Student: The target is the ubiquinol-cytochrome c reductase iron-sulfur subunit from Cyanobacteriota, or a domain of it: MERRTFLGLTAASAASAALPACRSAEPPGPPAAGGTFQQVGTLSQLAQSGDRLNTQVGTAPITLLKNPDSGDLMAVSRICPHAGCTVEWREQTVLFACPCHNSLFSPTGGVVQGPANRALATYPVKVEGETILVQG

The starting binder is a nanobody: EVQLVESGGGLVQPGGSLTLSCAASGFTFINYGMAWYRQAPGKKRELVAGISSDGSTHYDDSVKGRFTISRDNAKNSVYLQMNSLRAEDTAVYYCARLTDYRGGIIRIVWGQGTLVTVSS

Computed backbone of the complex, before any changes:
Amino acid sequence: MERRTFLGLTAASAASAALPACRSAEPPGPPAAGGTFQQVGTLSQLAQSGDRLNTQVGTAPITLLKNPDSGDLMAVSRICPHAGCTVEWREQTVLFACPCHNSLFSPTGGVVQGPANRALATYPVKVEGETILVQG
Amino acid sequence: EVQLVESGGGLVQPGGSLTLSCAASGFTFINYGMAWYRQAPGKKRELVAGISSDGSTHYDDSVKGRFTISRDNAKNSVYLQMNSLRAEDTAVYYCARLTDYRGGIIRIVWGQGTLVTVSS
């Protein structure tokens, strides 16, 4: 009883404090909405990538982009809202393409061709010095 | 052979209107999304508007409320009604057939383009 109670209590307390310590093989899902700002890239990296840089916030694949007219930065999800496949940017056609069901999205993530019926999600973005931060 | 033939470009004053047309042939038109792109001198090509096979539309923010894309499946044609034109709308406008995704490659077919000049 006492050994199992100590292990149970320790495991229960450790489970409460041991958060998803098991996360290597089965990590918790992506960071919760409204998480902290995390470094995802730099202004130099973005410029060297033609103002469009694939990166991640946590485990979520995103594209950082700079609007050529306004100069505003955006962070758009690369997860297709139809079935969850990762979309890819196609420079020659100026579209994101979903390989699973042929959804196409504008440079800023708006739906151009279904079956997806919602835009790519966006994340809050800010710049501190040279560093680009995204809240994910 | 897939062909897209644009027409309706020209010179117009600011605040004016134009209608661009694109006649399509050589494919089953109703199965494809269509789009208008534009390219101004010294700028990258940009997506202006798209219309899916089911008629759903998308517009770039710079033209939303001023431009309307439409399609006529009986005539195999796509149109761009451009109102309240501004000097910044000056560009060569291209009709495009958006293609189905095969083997990880998007194949877009482009027209030859029609010039729109907005000038006082």

Where do they meet?

Tutor: The structures are computed rather than measured, as is every verdict on whether binding rises, falls or holds. Numbering runs sequentially along each chain, with no antibody scheme. The binder's CDR3 loop lies against target strand residues R90, A97, N102 and L104 and reaches T93. Binder framework residue Y37 meets target T93 and V94, while binder L47 and H58 rest on the target loop around S106.

Student: Binder D100, in CDR3, rests against target N102. Say whether D100I raises predicted binding.

Tutor: It doesn't; it lowers it sharply. The mutant cannot be placed reliably on the target. A branched, greasy side chain may be a poor neighbour for that polar asparagine.

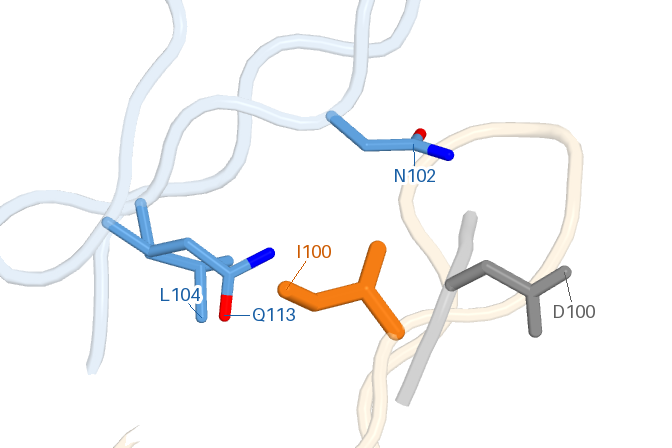
D100I beside target N102, L104 and Q113, with the old side chain gray, the new one orange and target residues blue. Throughout, dashed lines are the polar contacts of just the one model drawn; the discussion ignores those that don't recur across predictions.

Student: Binder I108, in CDR3, contacts target T93. Does I108L favour modelled binding or disfavour it?

Tutor: Neither, it seems. Leucine touches T93 too, so the two similar hydrocarbon side chains probably do the same job. The starting design remains the running best.

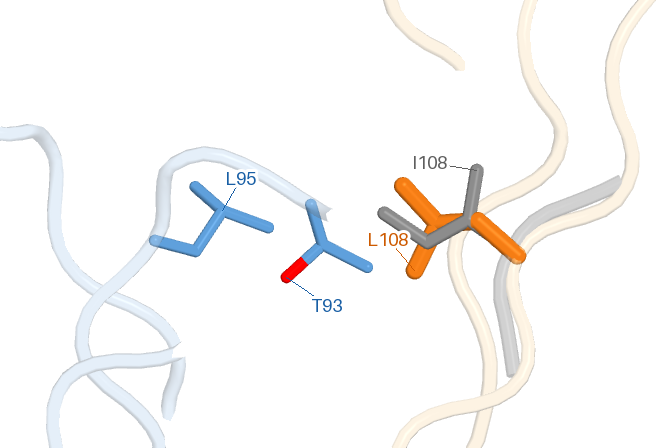
I108L with target T93 and L95.

Student: Binder S52, in CDR2, only grazes target V112. Suppose S52Y were present. Would this become a poorer binder?

Tutor: Yes, a much poorer one is predicted, with no dependable model of the complex. There may be too little room for a ring where serine sits.

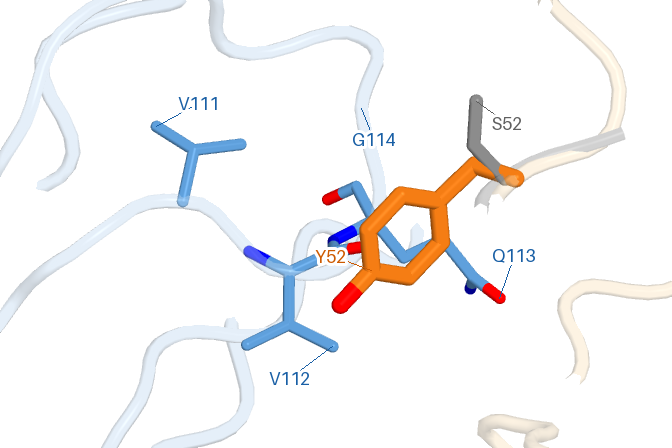
S52Y laid onto the earlier design's pose, beside target V111, V112, Q113 and G114.

Student: Back to binder D100 and its contact with target N102. In your opinion, does D100S push the expected affinity up or down?

Tutor: Up. Serine keeps that contact and adds a hydrogen bond from its own backbone to N102. A smaller, uncharged side chain plausibly lets the loop settle closer. This mutant becomes the running best.

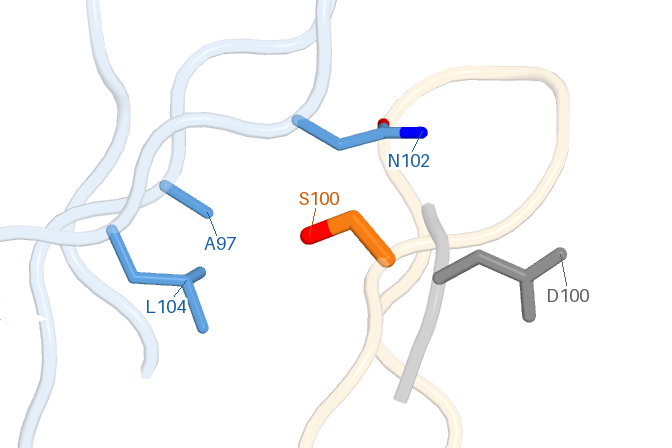
D100S with target A97, N102 and L104.

Student: Binder N31, in CDR1, has no lasting contact with the target. Say whether N31R raises computed binding.

Tutor: It doesn't; binding is flat. Arginine finds no steady partner either, which may be why its length and charge make little difference. N31 stays.

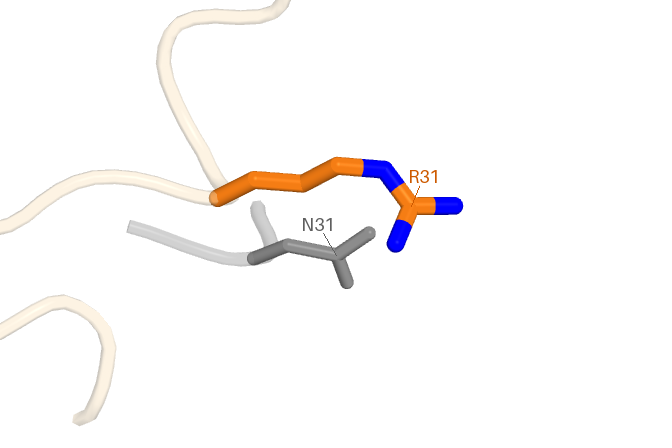
N31R, with no target residue near enough to draw.

Student: Binder S53, in CDR2, also lacks a stable target contact. Does S53K favour binding or disfavour it?

Tutor: Favours it, by prediction. The lysine makes no consistent contact either, so the contacts don't explain the gain. S53K joins D100S in the running best.

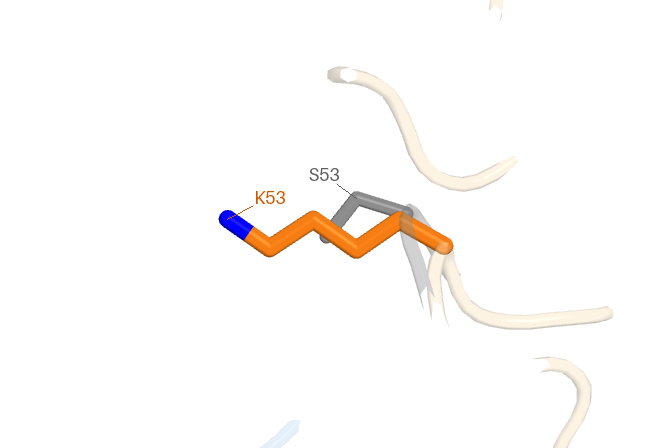
S53K, with no target residue within drawing range.

Student: In the running best, CDR2 residue H58 hydrogen-bonds to target S106 and lies against S106, G110 and V112. With H58Y, would this be a poorer binder?

Tutor: Yes, a poorer one in the prediction. Tyrosine still touches S106 and V112, but the hydrogen bond and the G110 contact go. Histidine's smaller ring, with its polar nitrogens, seems to suit this target loop better, and it stays.

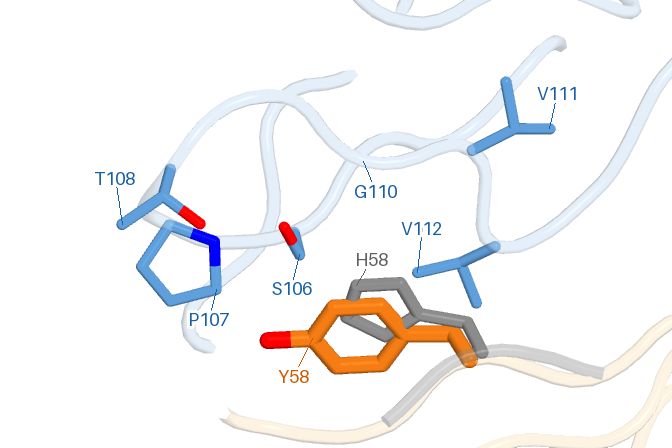
H58Y with target S106, P107, G110 and V112.

Student: Binder G33, in CDR1, makes no persistent contact with the target. Would you expect G33T to push affinity up or down?

Tutor: Up, and the predicted gain is large. Threonine forms a hydrogen bond to target Q113. Its short polar side chain apparently reaches a partner that glycine cannot. The running best now carries G33T+S53K+D100S.

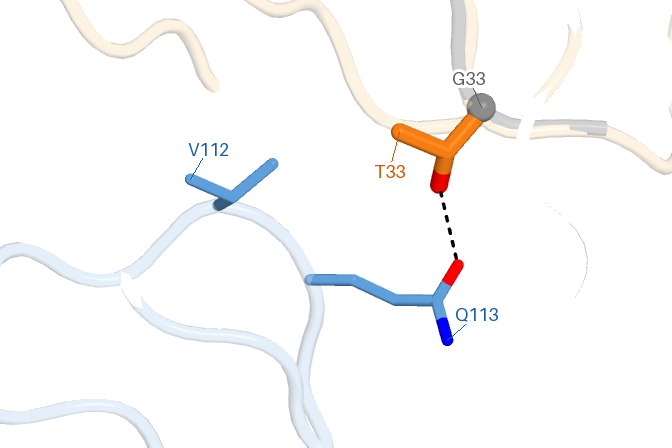
G33T with target V112 and Q113.

Student: Binder G104, in CDR3, hydrogen-bonds through its backbone to target R90. Say whether G104E raises predicted binding.

Tutor: It doesn't; it lowers it greatly, and no trustworthy pose emerges. An acid near an arginine sounds attractive, but the loop may need glycine's compactness or flexibility, and nearby target E88 could repel the charge.

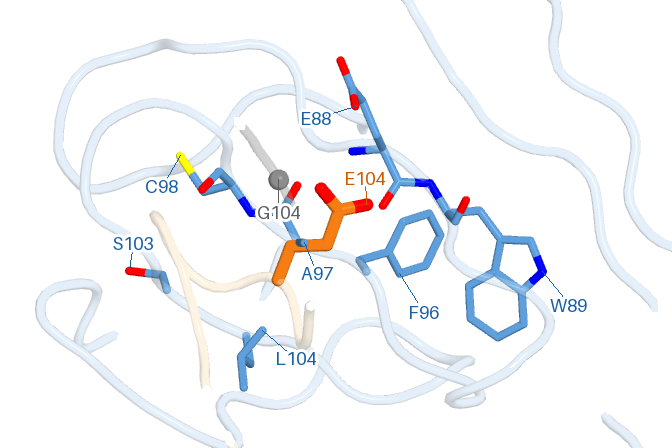
G104E laid onto the earlier design's pose, near target E88, W89, F96 and A97.

Student: Binder I106, in CDR3, nestles among target R90, T93, L95, A97 and L104. Does I106N favour modelled binding or disfavour it?

Tutor: Disfavours it heavily. Asparagine merely brushes R90. Binder L98 picks up target L95, but binder S100 loses its hydrogen bonds to target Q113 and the N102 backbone, along with its contact with target L104. Isoleucine probably fills a largely hydrophobic patch and steadies the rest of the loop, which a polar amide does poorly.

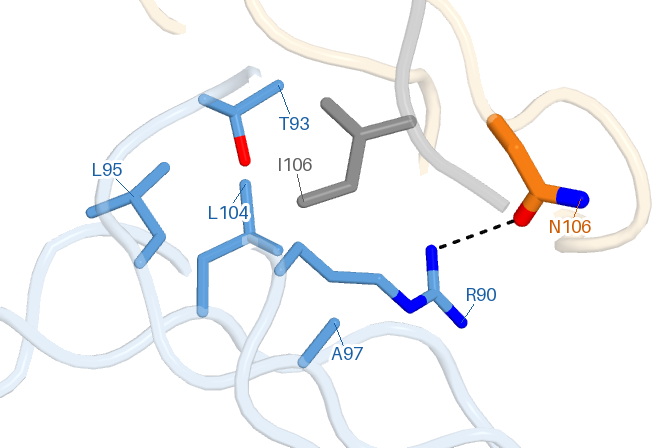
I106N with target R90, T93, L95, A97 and L104.

Student: Binder Y101, in CDR3, hydrogen-bonds to target R90 in the starting design, but in the running best it only skims target N102. Suppose Y101F were present. Would the binder be poorer?

Tutor: No, it is predicted to be about as good as before. Phenylalanine skims N102 in the same way, suggesting that the hydroxyl is dispensable here. The running best keeps Y101.

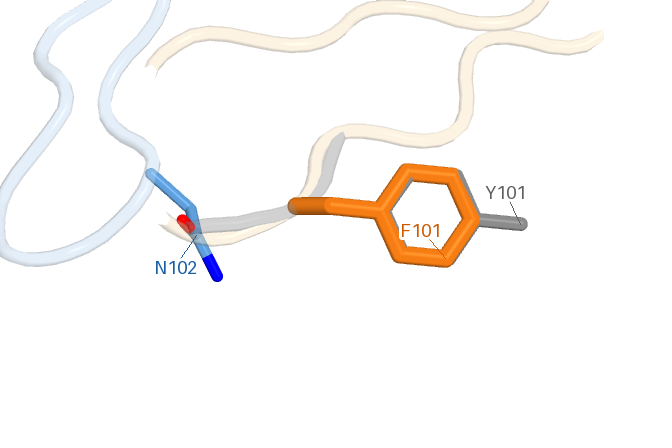
Y101F beside target N102.

Student: Binder I108 still leans on target T93. Which way does I108K push the computed affinity?

Tutor: Down, a long way, and the mutant has no convincing placement on the target. Since leucine is tolerated, this spot probably wants a hydrophobic side chain and accommodates a charge badly.

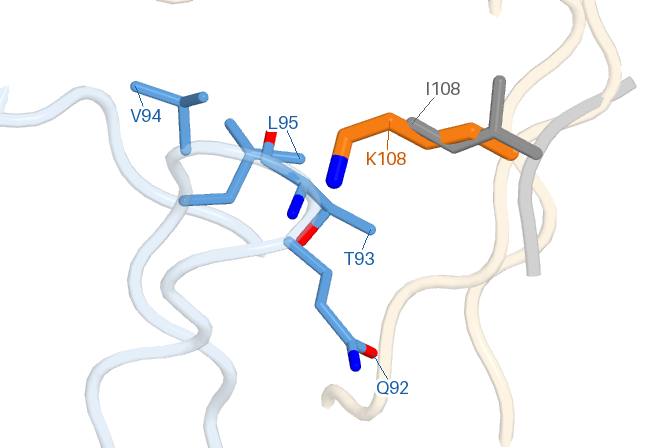
I108K laid onto the earlier design's pose, beside target Q92, T93, V94 and L95.

Student: Binder S100 now hydrogen-bonds to target Q113 and the backbone of target N102, and touches target N102 and L104. Say whether S100N raises predicted binding.

Tutor: It doesn't; it lowers it. Asparagine keeps both packing contacts, bonds to the backbones of target C98, N102 and S103, and bonds to N102 through its own backbone. Yet the Q113 bond goes, as does the bond from binder R102's backbone to target N102. The larger side chain may disturb a better arrangement, so new hydrogen bonds need not mean a gain.

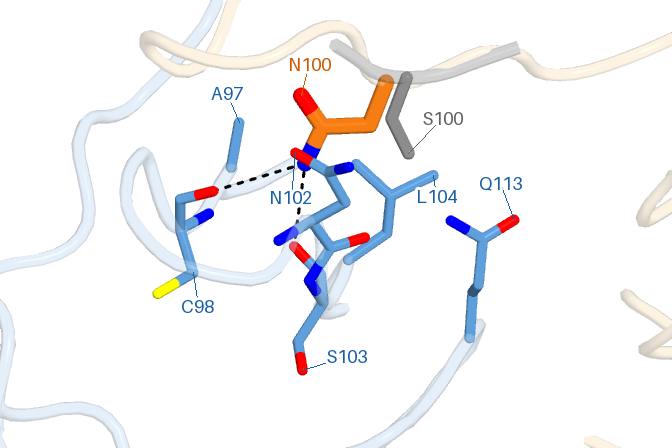
S100N with target C98, N102, S103, L104 and Q113.

Student: Take that same serine, set among target N102, L104 and Q113. Does S100F favour binding or disfavour it?

Tutor: Disfavours it strongly in the modelling, which gives no reliable complex. Serine outranks aspartate and asparagine, and both hydrophobic substitutions fare very badly, so the position looks like a tight, polar niche.

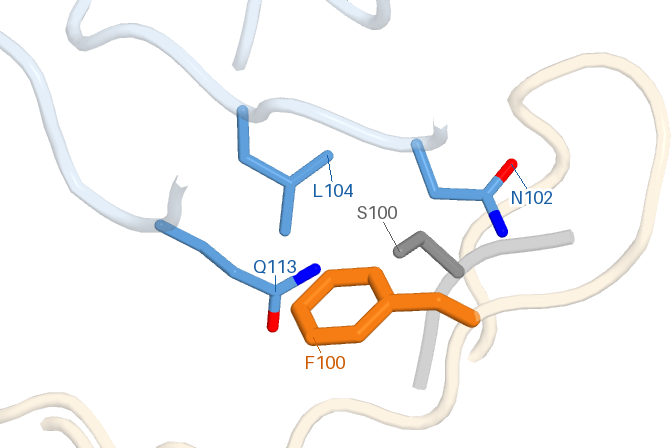
S100F laid onto the earlier design's pose, beside target N102, L104 and Q113.

Student: Binder T33 has its hydrogen bond to target Q113. If T33L were present, would this become a poorer binder?

Tutor: Yes, a poorer one is expected. Leucine lies against target V112 and Q113 but cannot make that bond. Binder L98 trades target L104 for L95, binder L47 leaves target S106, and binder D60 moves away from the like-charged target D69. Losing the hydrogen bond and shifting the packing likely outweigh any relief from that repulsion.

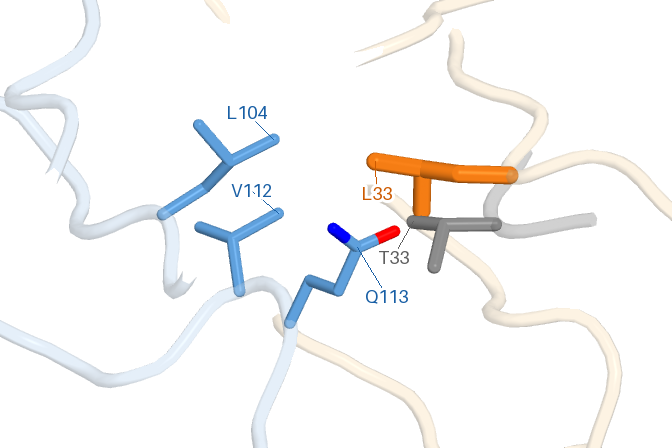
T33L with target L104, V112 and Q113.

Student: Return to binder Y101 and its faint contact with target N102. What is your view of Y101V: does affinity go up or down?

Tutor: Down, as predicted. Valine's contact with N102 is just as faint. Binder L98 gains target L95, while binder R102 loses its backbone hydrogen bond to target N102. An aromatic ring may help shape CDR3 in a way valine cannot.

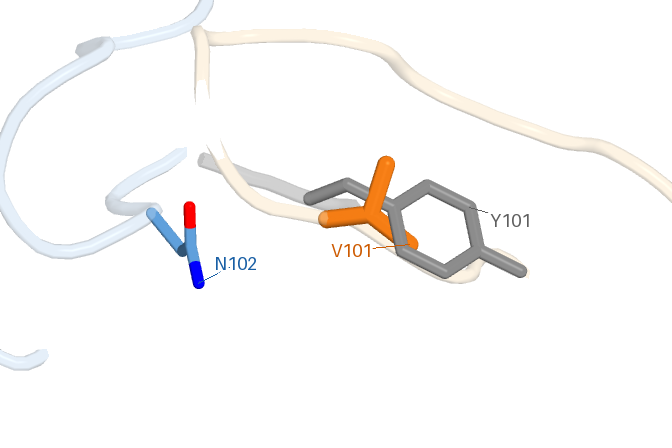
Y101V beside target N102, with the old binder laid onto the new pose.

Student: Again, binder G104 offers its backbone to target R90. Say whether G104D raises computed binding.

Tutor: It doesn't; it lowers it steeply. The R90 bond survives, but binder S100 and R102 each lose a hydrogen bond to target N102, and S100 comes away from target L104. Aspartate seems to unsettle the neighbouring stretch of loop. With only acidic substitutions to compare, the cost of the charge can't be separated from that of losing glycine.

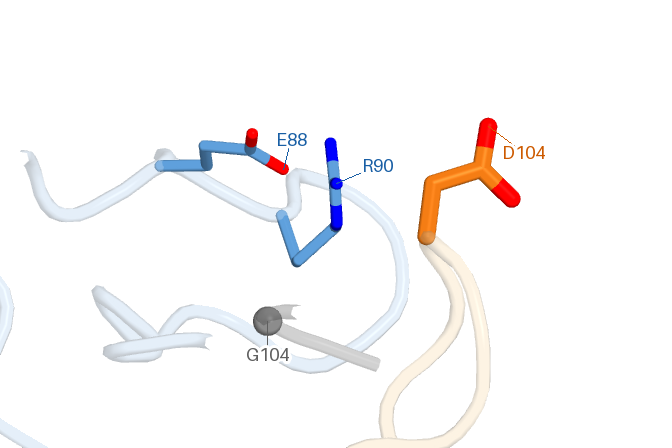
G104D near target E88 and R90, with the old binder laid onto the new pose.

Student: Y101A cuts the binder's tyrosine, which hardly meets target N102, back to a methyl group. Does it favour predicted binding or disfavour it?

Tutor: Disfavours it. Alanine has the same marginal contact, so the contacts don't account for the drop. Phenylalanine holds up where valine and alanine don't, which suggests that the ring supports the binder's own conformation.

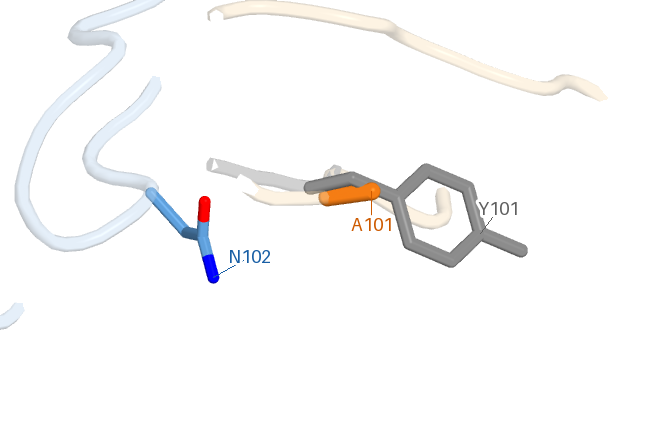
Y101A beside target N102, with the old binder laid onto the new pose.

Student: Which design ranks highest overall?

Tutor: G33T+S53K+D100S, predicted to bind far better than the starting design, with a confidently modelled interface: EVQLVESGGGLVQPGGSLTLSCAASGFTFINYTMAWYRQAPGKKRELVAGISKDGSTHYDDSVKGRFTISRDNAKNSVYLQMNSLRAEDTAVYYCARLTSYRGGIIRIVWGQGTLVTVSS

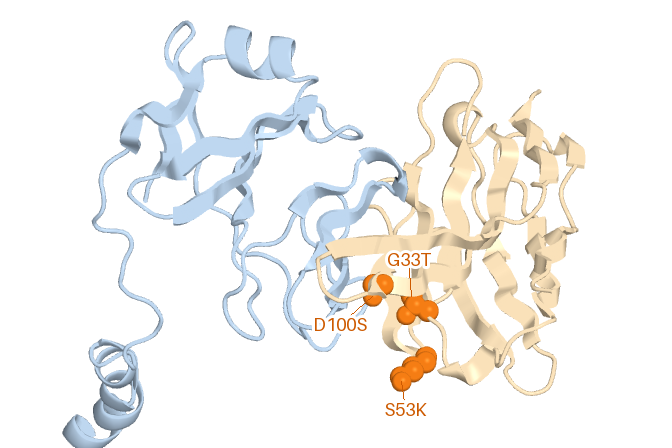
The whole final complex, target pale blue and binder pale orange, with the side chains of G33T+S53K+D100S as orange spheres.

Student: So what does this target want from a binder?

Tutor: The predictions favour a hydrophobic anchor with small polar residues close by. Binder I106 supplies the anchor against target R90, T93, L95, A97 and L104, and isoleucine or leucine at binder position 108 covers target T93. Binder S100 and T33 both hydrogen-bond to target Q113, with S100 also holding the backbone of target N102. Histidine suits binder position 58, against the target's S106 loop. In CDR3, glycine is preferred at 104 and an aromatic ring at 101. Lysine is favoured at binder position 53, without a contact to explain it.

The final model also has binder Y37 on target T93 and V94, a salt bridge from binder K44 to target E91, and hydrogen bonds from binder R102 and G103 to the target backbone at C100 and P99, respectively, though no mutant tests those positions.

The predictions argue against bulk at binder positions 52 and 100, tyrosine at 58, leucine at 33 and small aliphatic residues at 101. They also weigh heavily against an acid at 104, a polar amide at 106 and lysine at 108.